A binder at this site has to satisfy two kinds of chemistry at once. The target, a DUF732 domain-containing protein from Mycobacterium, presents helices and loops where nonpolar side chains lie close to charged groups and exposed backbone. Covering the nonpolar part is generally favorable, but each polar group stripped of water needs a new partner.

The target sequence is: MSCVKWLATSVILLAAALQFATPASADQTDDDFLAALKKHGIVFANRDAAIATGHRVCTGLDADQTPANLVLSLVKDTDLSAHVAGYFFGAAVNSYCPQYRPDTP

The binder is a nanobody that starts as: QVQLQESGGGLVQAGGSLRLSCAASGRTSGLLAMGWFRQAPGKEREFVAAINLLTGKTYDADSVKGRFAISRDNAKNTVYLQMNSLKPEDTAVYYCAAGEIARRKFTEDEVDYWGQGTQVTVSS

The two are predicted to dock like this:
């Protein structure tokens, strides 16, 4: 005589749909960079050109160029206004080379 | 290490239209300007049109203003030169040009990469 197993009401564990975060990637960092610029009303025609120009800021800092000279170079080399170039510089540092940010706020 | 490949040149009658294409390949992410120059027989190469890849602004030489339009396909690293109301004076070899600097006007000294050129011949 087998015992009745009333415990067979199995827990239907609904595997919660795992919200798979996309892997941390250059694309996610790039999105944050462009979003920071957009917050200040700065939108570019070419995403790849903006990202590459952002990396040039960090390359310049690695080569011991001063922030002032890099902002001036942005104005001269990209035809950005000084105002836009200043925000661009800050966003690029924050996204791509945060070691060059001023001390913590 | 950018390669530029022009296409779309040929023979066309005066008043006709032609569309030039230039495809950029290789390490294109650093490009800030693309454009077109032309050289007619016995003349110096002259600026035709350019686009600032960062801002999307376009620039035209006075000799082609209102007749030629430069545009870009962002997805394909390709620029186009739409050429309308063509004149025999537009007969030239048209060169695609690209640069890593995009100052107000795209000058020959700012060109880092050249295509091999495509012939445009406008018959009267």
């Amino acid at each position: 005589m087998s015992c009745v197993k009333w415990l067979a009401t199995s827990v239907i564990l609904l595997a919660a749909a795992l919200q798979f975060a996309t892997p941390a990637s250059a694309d996610q960092t790039d999105d944050d960079f462009l979003a920071a610029l957009k917050k200040h009303g700065i939108v570019f025609a070419n995403r790849d050109a903006a990202i590459a120009t952002g990396h040039r800021v960090c390359t310049g800092l690695d080569a011991d160029q001063t922030p002032a000279n890099l902002v001036l170079s942005l104005v001269k080399d990209t035809d950005l206004s000084a105002h836009v170039a200043g925000y661009f510089f800050g966003a690029a540092v924050n996204s791509y080379c945060p070691q060059y940010r001023p001390d913590t706020p | 290490q950018v390669q530029l490949q022009e296409s779309g040149g040929g023979l066309v009658q005066a008043g006709g239209s032609l569309r030039l294409s230039c495809a950029a390949s290789g390490r294109t992410s650093g490009l800030l300007a693309m454009g077109w120059f032309r050289q007619a027989p016995g003349k110096e190469r002259e600026f035709v049109a350019a686009i600032n890849l960062l801002t999307g602004k376009t620039y035209d030489a006075d000799s082609v203003k209102g007749r030629f339009a430069i545009s870009r396909d962002n997805a394909k690293n390709t620029v186009y030169l739409q050429m309308n109301s063509l004149k025999p004076e537009d007969t030239a070899v048209y060169y695609c040009a690209a640069g890593e600097i995009a100052r107000r006007k795209f000058t020959e000294d700012e060109v880092d990469y050249w295509g091999q050129g495509t012939q445009v011949t406008v018959s009267s």

All structures and binding changes described here come from computation, with none measured in the lab. Residues are numbered sequentially along each chain, not by an antibody scheme. Each design makes one or two swaps in the parent sequence, meaning the best one so far, and CDR1, CDR2 and CDR3 are the nanobody's binding loops.

## Design 1: Leu54

Asparagine in place of Leu54, in CDR2, is predicted to render the binder far less potent at binding than the parent sequence. The leucine nestles against the target's Phe44, Ala49, Ala50, Thr78 and Leu80, while its backbone hydrogen-bonds to that of target Ala45. With asparagine, no reliable binding geometry emerges. A polar amide is probably a poor match for this largely nonpolar patch.

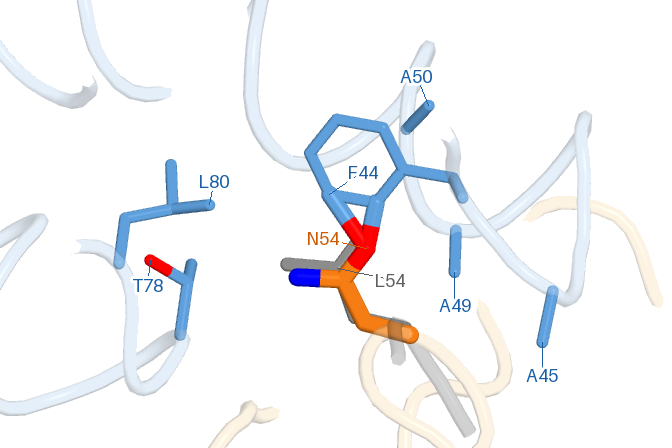
Asparagine (orange) in place of Leu54 (gray), with target Phe44, Ala45, Ala49, Ala50, Thr78 and Leu80 in blue. Only one of the repeated predictions is pictured each time, with dashes for its possible hydrogen bonds; some don't hold up in repeat predictions, and the text doesn't count them.

## Design 2: Arg103

With histidine in place of Arg103, in CDR3, predicted binding deteriorates. The arginine forms a salt bridge with target Asp77 and a hydrogen bond to the backbone of target Lys76, whereas the variant cannot be placed with confidence. Histidine is shorter and mostly neutral, so it likely supplies neither the reach nor the charge.

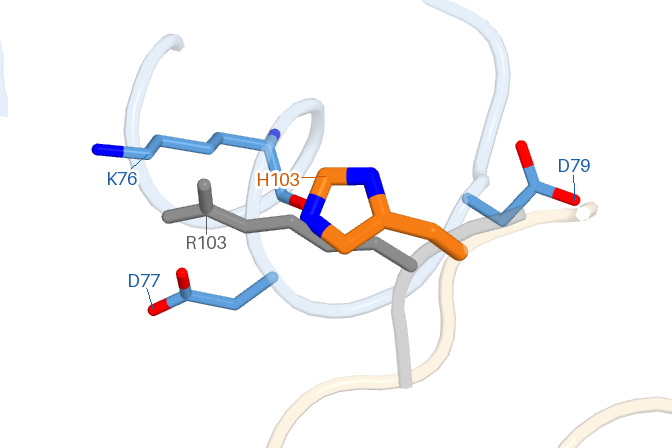
Histidine in place of Arg103, beside target Lys76, Asp77 and Asp79.

## Design 3: Leu54 and Arg103

With valine in place of Leu54 and asparagine in place of Arg103, computed affinity sinks far below that of the parent sequence. The docking becomes uncertain. Valine may be too short to cover the nonpolar patch, and asparagine cannot form a salt bridge with target Asp77, but their shares of the loss cannot be separated.

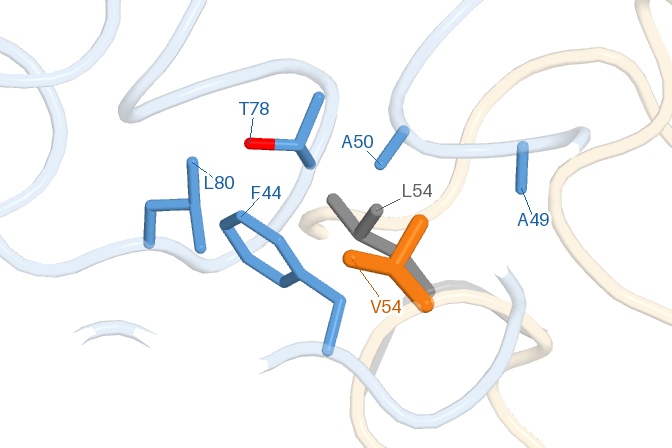
Valine in place of Leu54, laid onto the earlier design's pose, with target Phe44, Ala49, Ala50, Thr78 and Leu80.

## Design 4: Ile101 and Ala102

Leucine in place of Ile101 and proline in place of Ala102, both in CDR3, are expected to make binding much weaker. In the parent sequence, Ile101 rests on target Asp77 and Ala102 bonds to it backbone to backbone; the variant has no dependable pose. Proline lacks an amide hydrogen and could disrupt that pairing, though leucine's different branching may also matter.

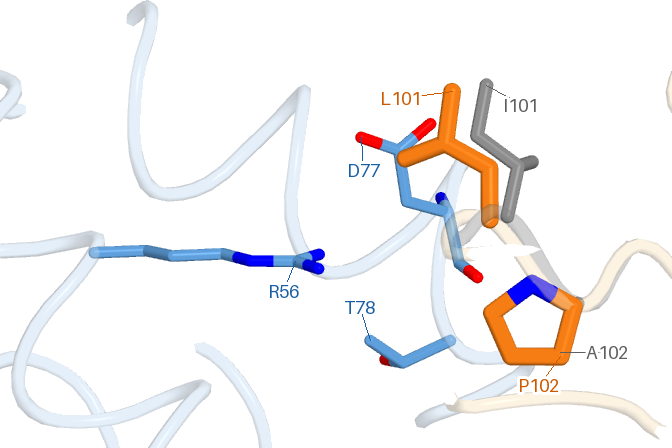
Leucine in place of Ile101 and proline in place of Ala102, near target Arg56, Asp77 and Thr78.

## Design 5: Leu31 and Glu100

With valine in place of Leu31 in CDR1 and glycine in place of Glu100 in CDR3, modelled binding deteriorates sharply. Leu31 only grazes target Ala49, and Glu100 hydrogen-bonds through its backbone to target Arg56. The new complex is too uncertain to read. Glycine might loosen CDR3, but neither swap is tested alone.

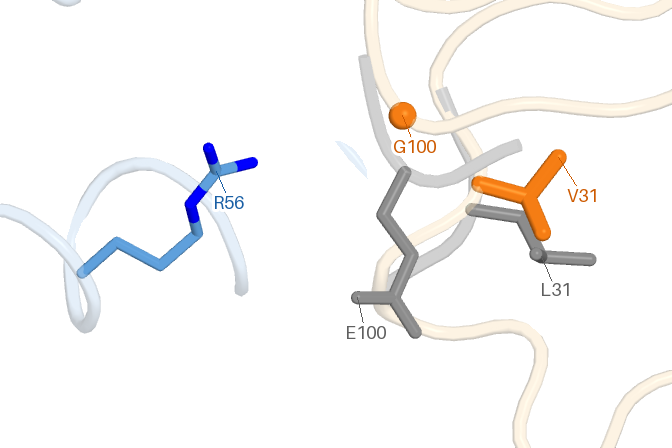
Valine in place of Leu31 and glycine in place of Glu100, with target Arg56.

## Design 6: Asn52

With aspartate in place of Asn52, in CDR2, predicted affinity falls far below that of the parent sequence. The asparagine lightly contacts target Thr78 and Asp79, and the variant finds no convincing fit. The two side chains are almost the same size, so the likely trouble is a negative charge near Asp79, or the loss of a hydrogen-bond donor.

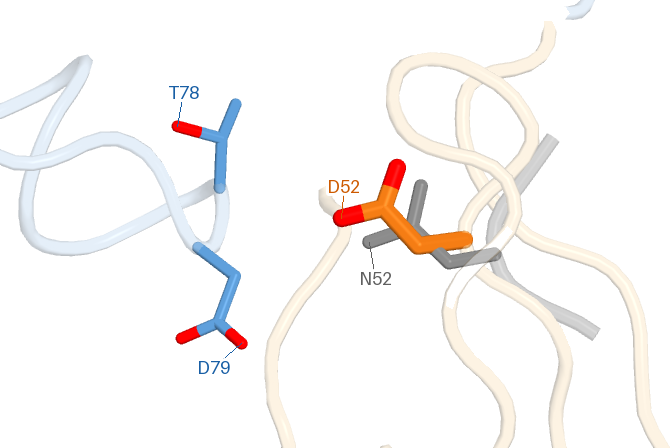
Aspartate in place of Asn52, beside target Thr78 and Asp79.

## Design 7: Leu32

Phenylalanine in place of Leu32, in CDR1, is predicted to leave a much less potent binder. The leucine brushes target Ala49, Thr53, Arg56, Asp77 and Thr78, while the variant's placement is unresolved. With so many neighbors close by, there may be no room for a rigid aromatic ring.

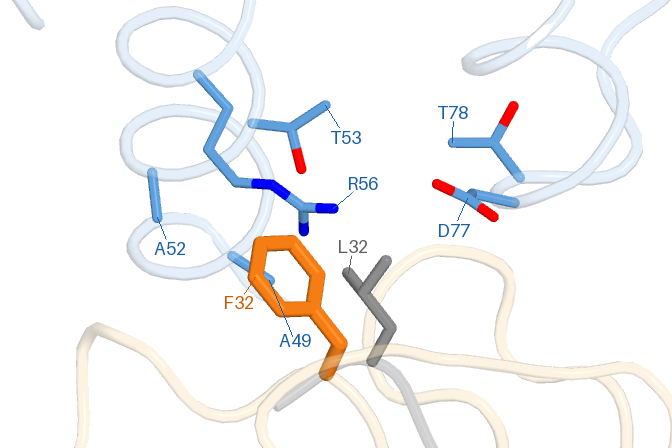
Phenylalanine in place of Leu32, among target Ala49, Ala52, Thr53, Arg56, Asp77 and Thr78.

## Design 8: Gly99 and Glu110

With alanine in place of Gly99 and valine in place of Glu110, predicted binding improves. Neither CDR3 position holds a steady contact with the target before or after, so contacts do not explain the gain. An effect on loop shape or stiffness is possible from either swap. Both are carried forward into the parent sequence.

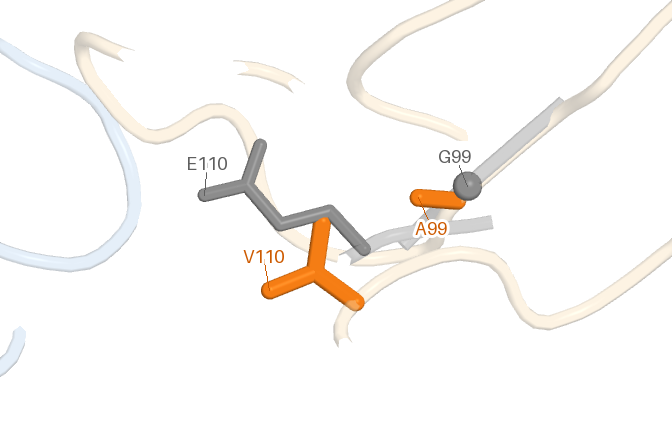
Alanine in place of Gly99 and valine in place of Glu110, with no target residue close enough to draw.

## Design 9: Thr55 and Arg104

With valine in place of Thr55 in CDR2 and lysine in place of Arg104 in CDR3, computed affinity sinks below that of the new parent sequence. Thr55 skims target Ala45, Thr78 and Leu80, and valine keeps only the Ala45 and Leu80 contacts. Lysine, like arginine, just reaches target Asp79. These small differences do not single out either swap.

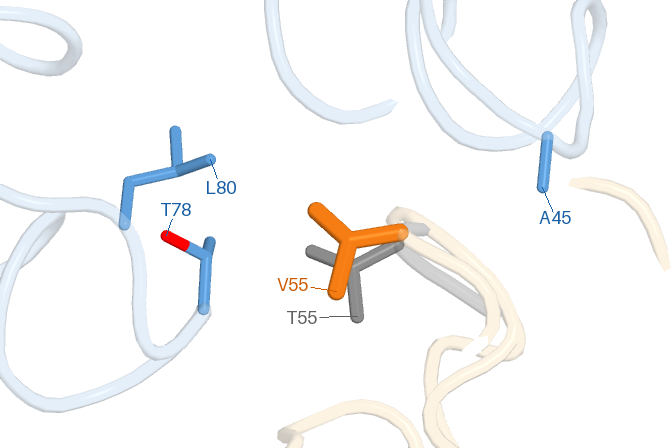
Valine in place of Thr55, near target Ala45, Thr78 and Leu80.

## Design 10: Thr55

Valine in place of Thr55, on its own, is expected to render the binder less potent. It trades a faint contact with target Thr78 for one with target Phe44, staying near Ala45 and Leu80. Valine resembles threonine with a methyl for the hydroxyl, so both valine designs suggest that the hydroxyl is useful, although it shows no hydrogen bond to the target.

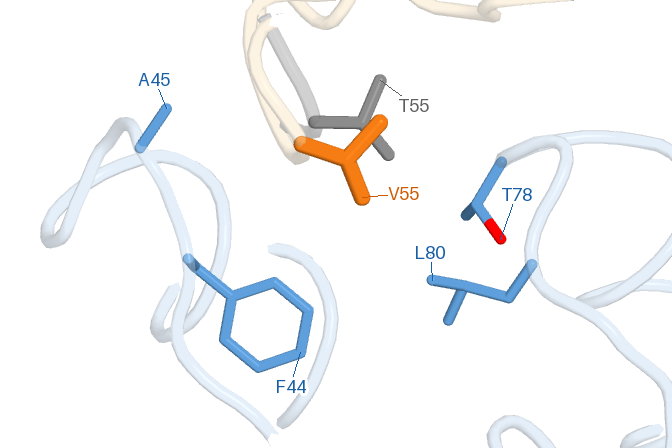
Valine in place of Thr55, near target Phe44, Ala45, Thr78 and Leu80.

## Design 11: Ile101

With valine in place of Ile101, modelled binding improves. Valine still lies against target Asp77, while binder Ala102 gains a backbone-to-backbone hydrogen bond with target Asp79 and binder Arg103 now presses against Asp77. Trimming one carbon while keeping the branch near the backbone may let CDR3 settle closer. The swap joins the parent sequence.

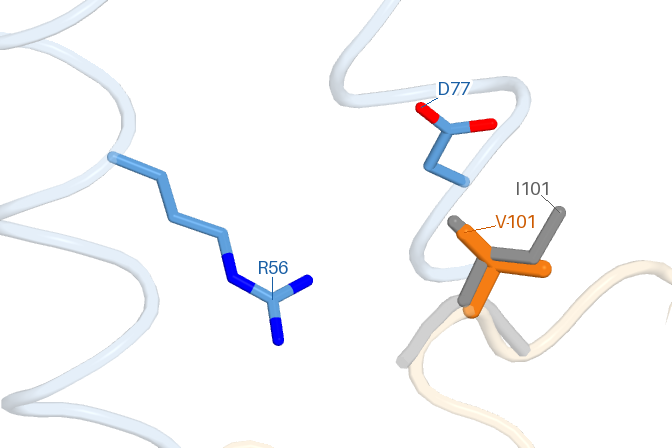
Valine in place of Ile101, beside target Arg56 and Asp77.

## Design 12: Gly56 and Arg103

With tyrosine in place of the binder's Gly56, in CDR2, and alanine in place of Arg103, predicted affinity drops far below that of the parent sequence. Gly56 has only a glancing contact with target Ala45. Arg103 lies along target Lys76 and Asp77, near the like charge of the first and salt-bridged to the second. The variant yields no trustworthy pose, which could reflect the missing arginine, the added bulk of tyrosine, or both.

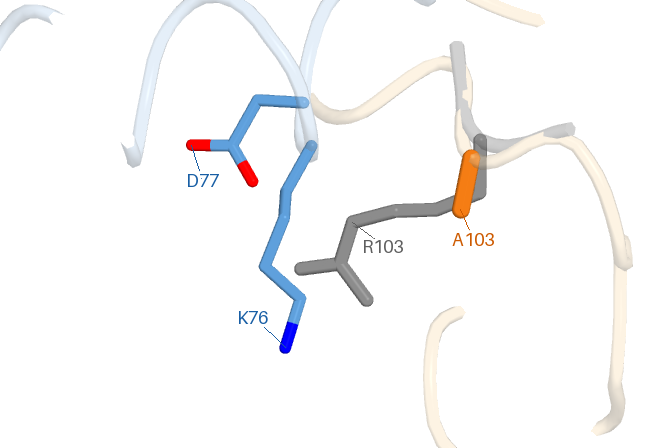
Alanine in place of Arg103, with target Lys76 and Asp77.

## Design 13: Tyr59 and Ala102

Arginine in place of Tyr59, in CDR2, and lysine in place of Ala102 are predicted to render the binder far less potent. Tyr59 hydrogen-bonds to target Asp79, and Ala102 sits against target Thr78 while pairing with the backbones of Asp77 and Asp79. No clear binding mode remains. Positive charges might seem suited to these aspartates, but one or both long side chains may not fit.

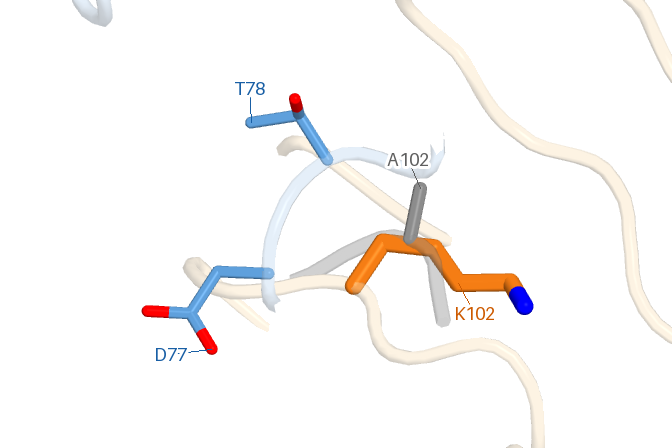
Lysine in place of Ala102, beside target Asp77 and Thr78.

## Design 14: Leu32

With isoleucine in place of Leu32, computed binding deteriorates. Both side chains lean on target Ala49. Elsewhere, binder Leu53 gains a backbone hydrogen bond with target Asn46, but binder Arg72 loses its packing against Asn46, as does binder Ala102 against target Thr78. Together with the phenylalanine result, this suggests that position 32 depends on shape as well as nonpolar character.

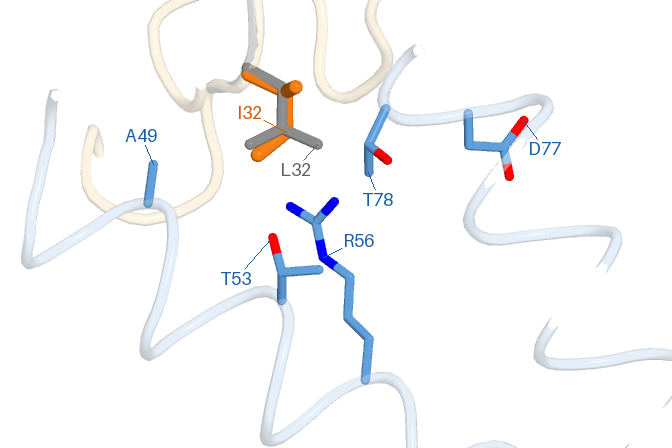
Isoleucine in place of Leu32, among target Ala49, Thr53, Arg56, Asp77 and Thr78.

## Design 15: Glu100

With methionine in place of Glu100, predicted affinity stays about level with that of the parent sequence. The backbone hydrogen bond to target Arg56 persists, and methionine adds packing against that residue. The backbone may be what matters most here, or the packing may offset the lost charge. The parent sequence keeps glutamate.

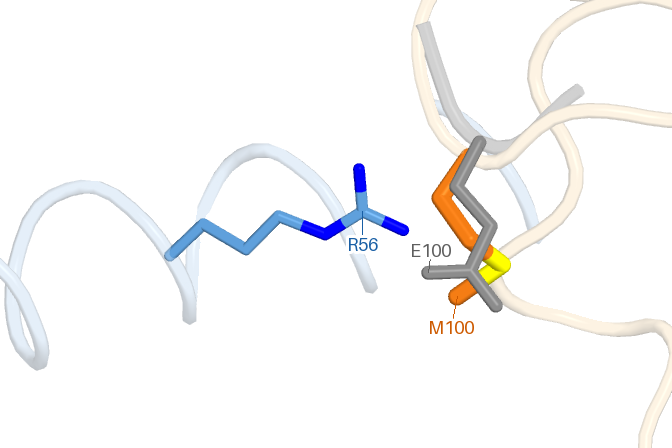
Methionine in place of Glu100, beside target Arg56.

## Design 16: Ser29 and Arg103

Methionine in place of Ser29, in CDR1, and glutamate in place of Arg103 are expected to weaken binding greatly. Serine skirts target Asp48, Ala49 and Ala52, whereas methionine settles against Asp48. Glutamate forms a salt bridge with target Lys76 but puts negative charge beside target Asp77, and binder Ala102 loses its backbone bond to target Asp79. The charge reversal is a plausible cause, consistent with the other replacements of Arg103, though methionine may contribute.

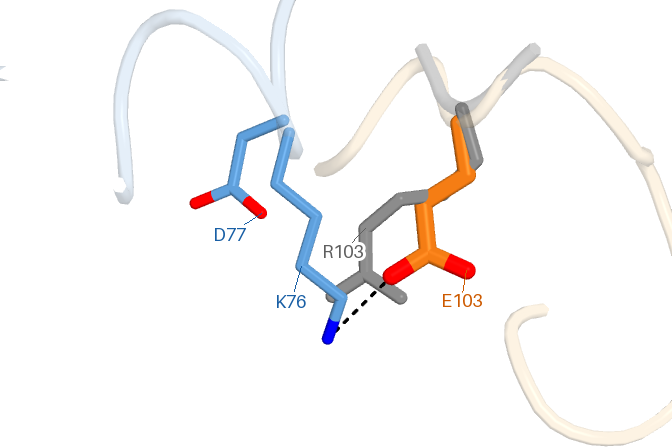
Glutamate in place of Arg103, with target Lys76 and Asp77.

## Design 17: Tyr59 and Arg104

With phenylalanine in place of Tyr59 and glycine in place of Arg104, predicted binding deteriorates steeply. Lacking the hydroxyl, position 59 goes from hydrogen-bonding target Asp79 to merely grazing it, and position 104 stays in faint contact with it. Binder Leu53 gains a backbone bond with target Asn46, but three binder-to-target contacts disappear: Leu32 against Ala49, the Ala102 backbone bond to Asp79, and the packing of Arg103 against Asp77. Either the missing hydroxyl or a more flexible CDR3 could be responsible.

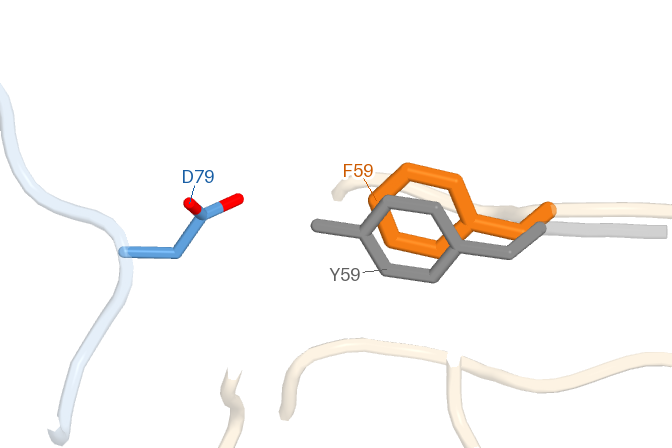
Phenylalanine in place of Tyr59, beside target Asp79.

## Design 18: Met34

With glutamate in place of Met34, in CDR1, computed affinity rises above that of the parent sequence. Neither residue makes lasting contact with the target. However, binder Leu53 gains a backbone bond with target Asn46, and the binder's framework residue Asn74 gains hydrogen bonds to Asn46 and the backbone of target Ala45, while binder Arg72 stops packing against Asn46. The effect appears indirect, perhaps a shift in how the loops sit. The swap is kept.

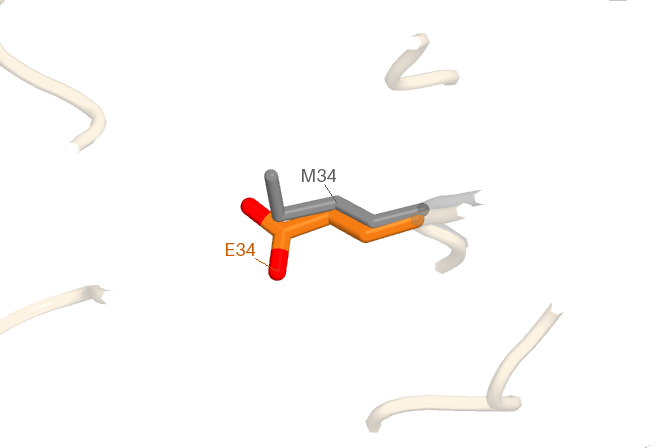
Glutamate in place of Met34, with no target residue close enough to draw.

## The resulting binder

The best design overall has glutamate in place of Met34, alanine in place of Gly99, valine in place of Ile101 and valine in place of Glu110. It is predicted to bind far better than the starting nanobody, and its interface is modelled with confidence.

Its sequence is: QVQLQESGGGLVQAGGSLRLSCAASGRTSGLLAEGWFRQAPGKEREFVAAINLLTGKTYDADSVKGRFAISRDNAKNTVYLQMNSLKPEDTAVYYCAAAEVARRKFTEDVVDYWGQGTQVTVSS

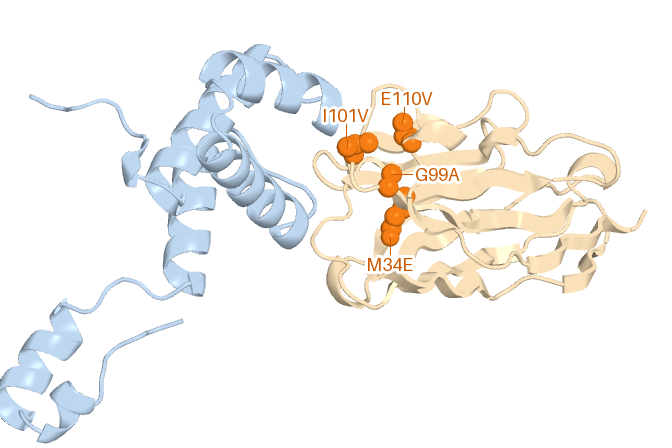
The whole final complex, with the target in pale blue, the binder in pale orange and the side chains that differ from the start as orange spheres.

## What this target wants

The predictions favor a nonpolar anchor supported by closely fitted polar contacts. Binder Leu54 covers the patch formed by target Phe44, Ala49, Ala50, Thr78 and Leu80, and leucine is preferred to isoleucine or phenylalanine at binder position 32. Nearby, the backbones of binder Leu53 and Leu54, together with Asn74, hydrogen-bond to target Ala45 and Asn46.

Along the target's acidic stretch from Asp77 to Asp79, the favored binder has a compact Val101, a small Ala102 whose backbone is free to pair, and a long, positive Arg103. It also keeps neutral hydrogen-bonding side chains: Asn52 for the backbone of target Thr78, Tyr59 for target Asp79, and Thr55 beside the anchor. Target Arg56 is held by the backbones of binder Gly30 and Glu100, and position 100 also accepts methionine.

The predictions argue against a polar residue at binder position 54, negative charge at 52, valine at 55 and giving up Arg103. Proline or lysine at 102 and new glycines in CDR3 are also suspect, though they appear only in paired swaps. The predicted gains come from keeping the main contacts while trimming one side chain and changing loop positions that make no steady contact with the target.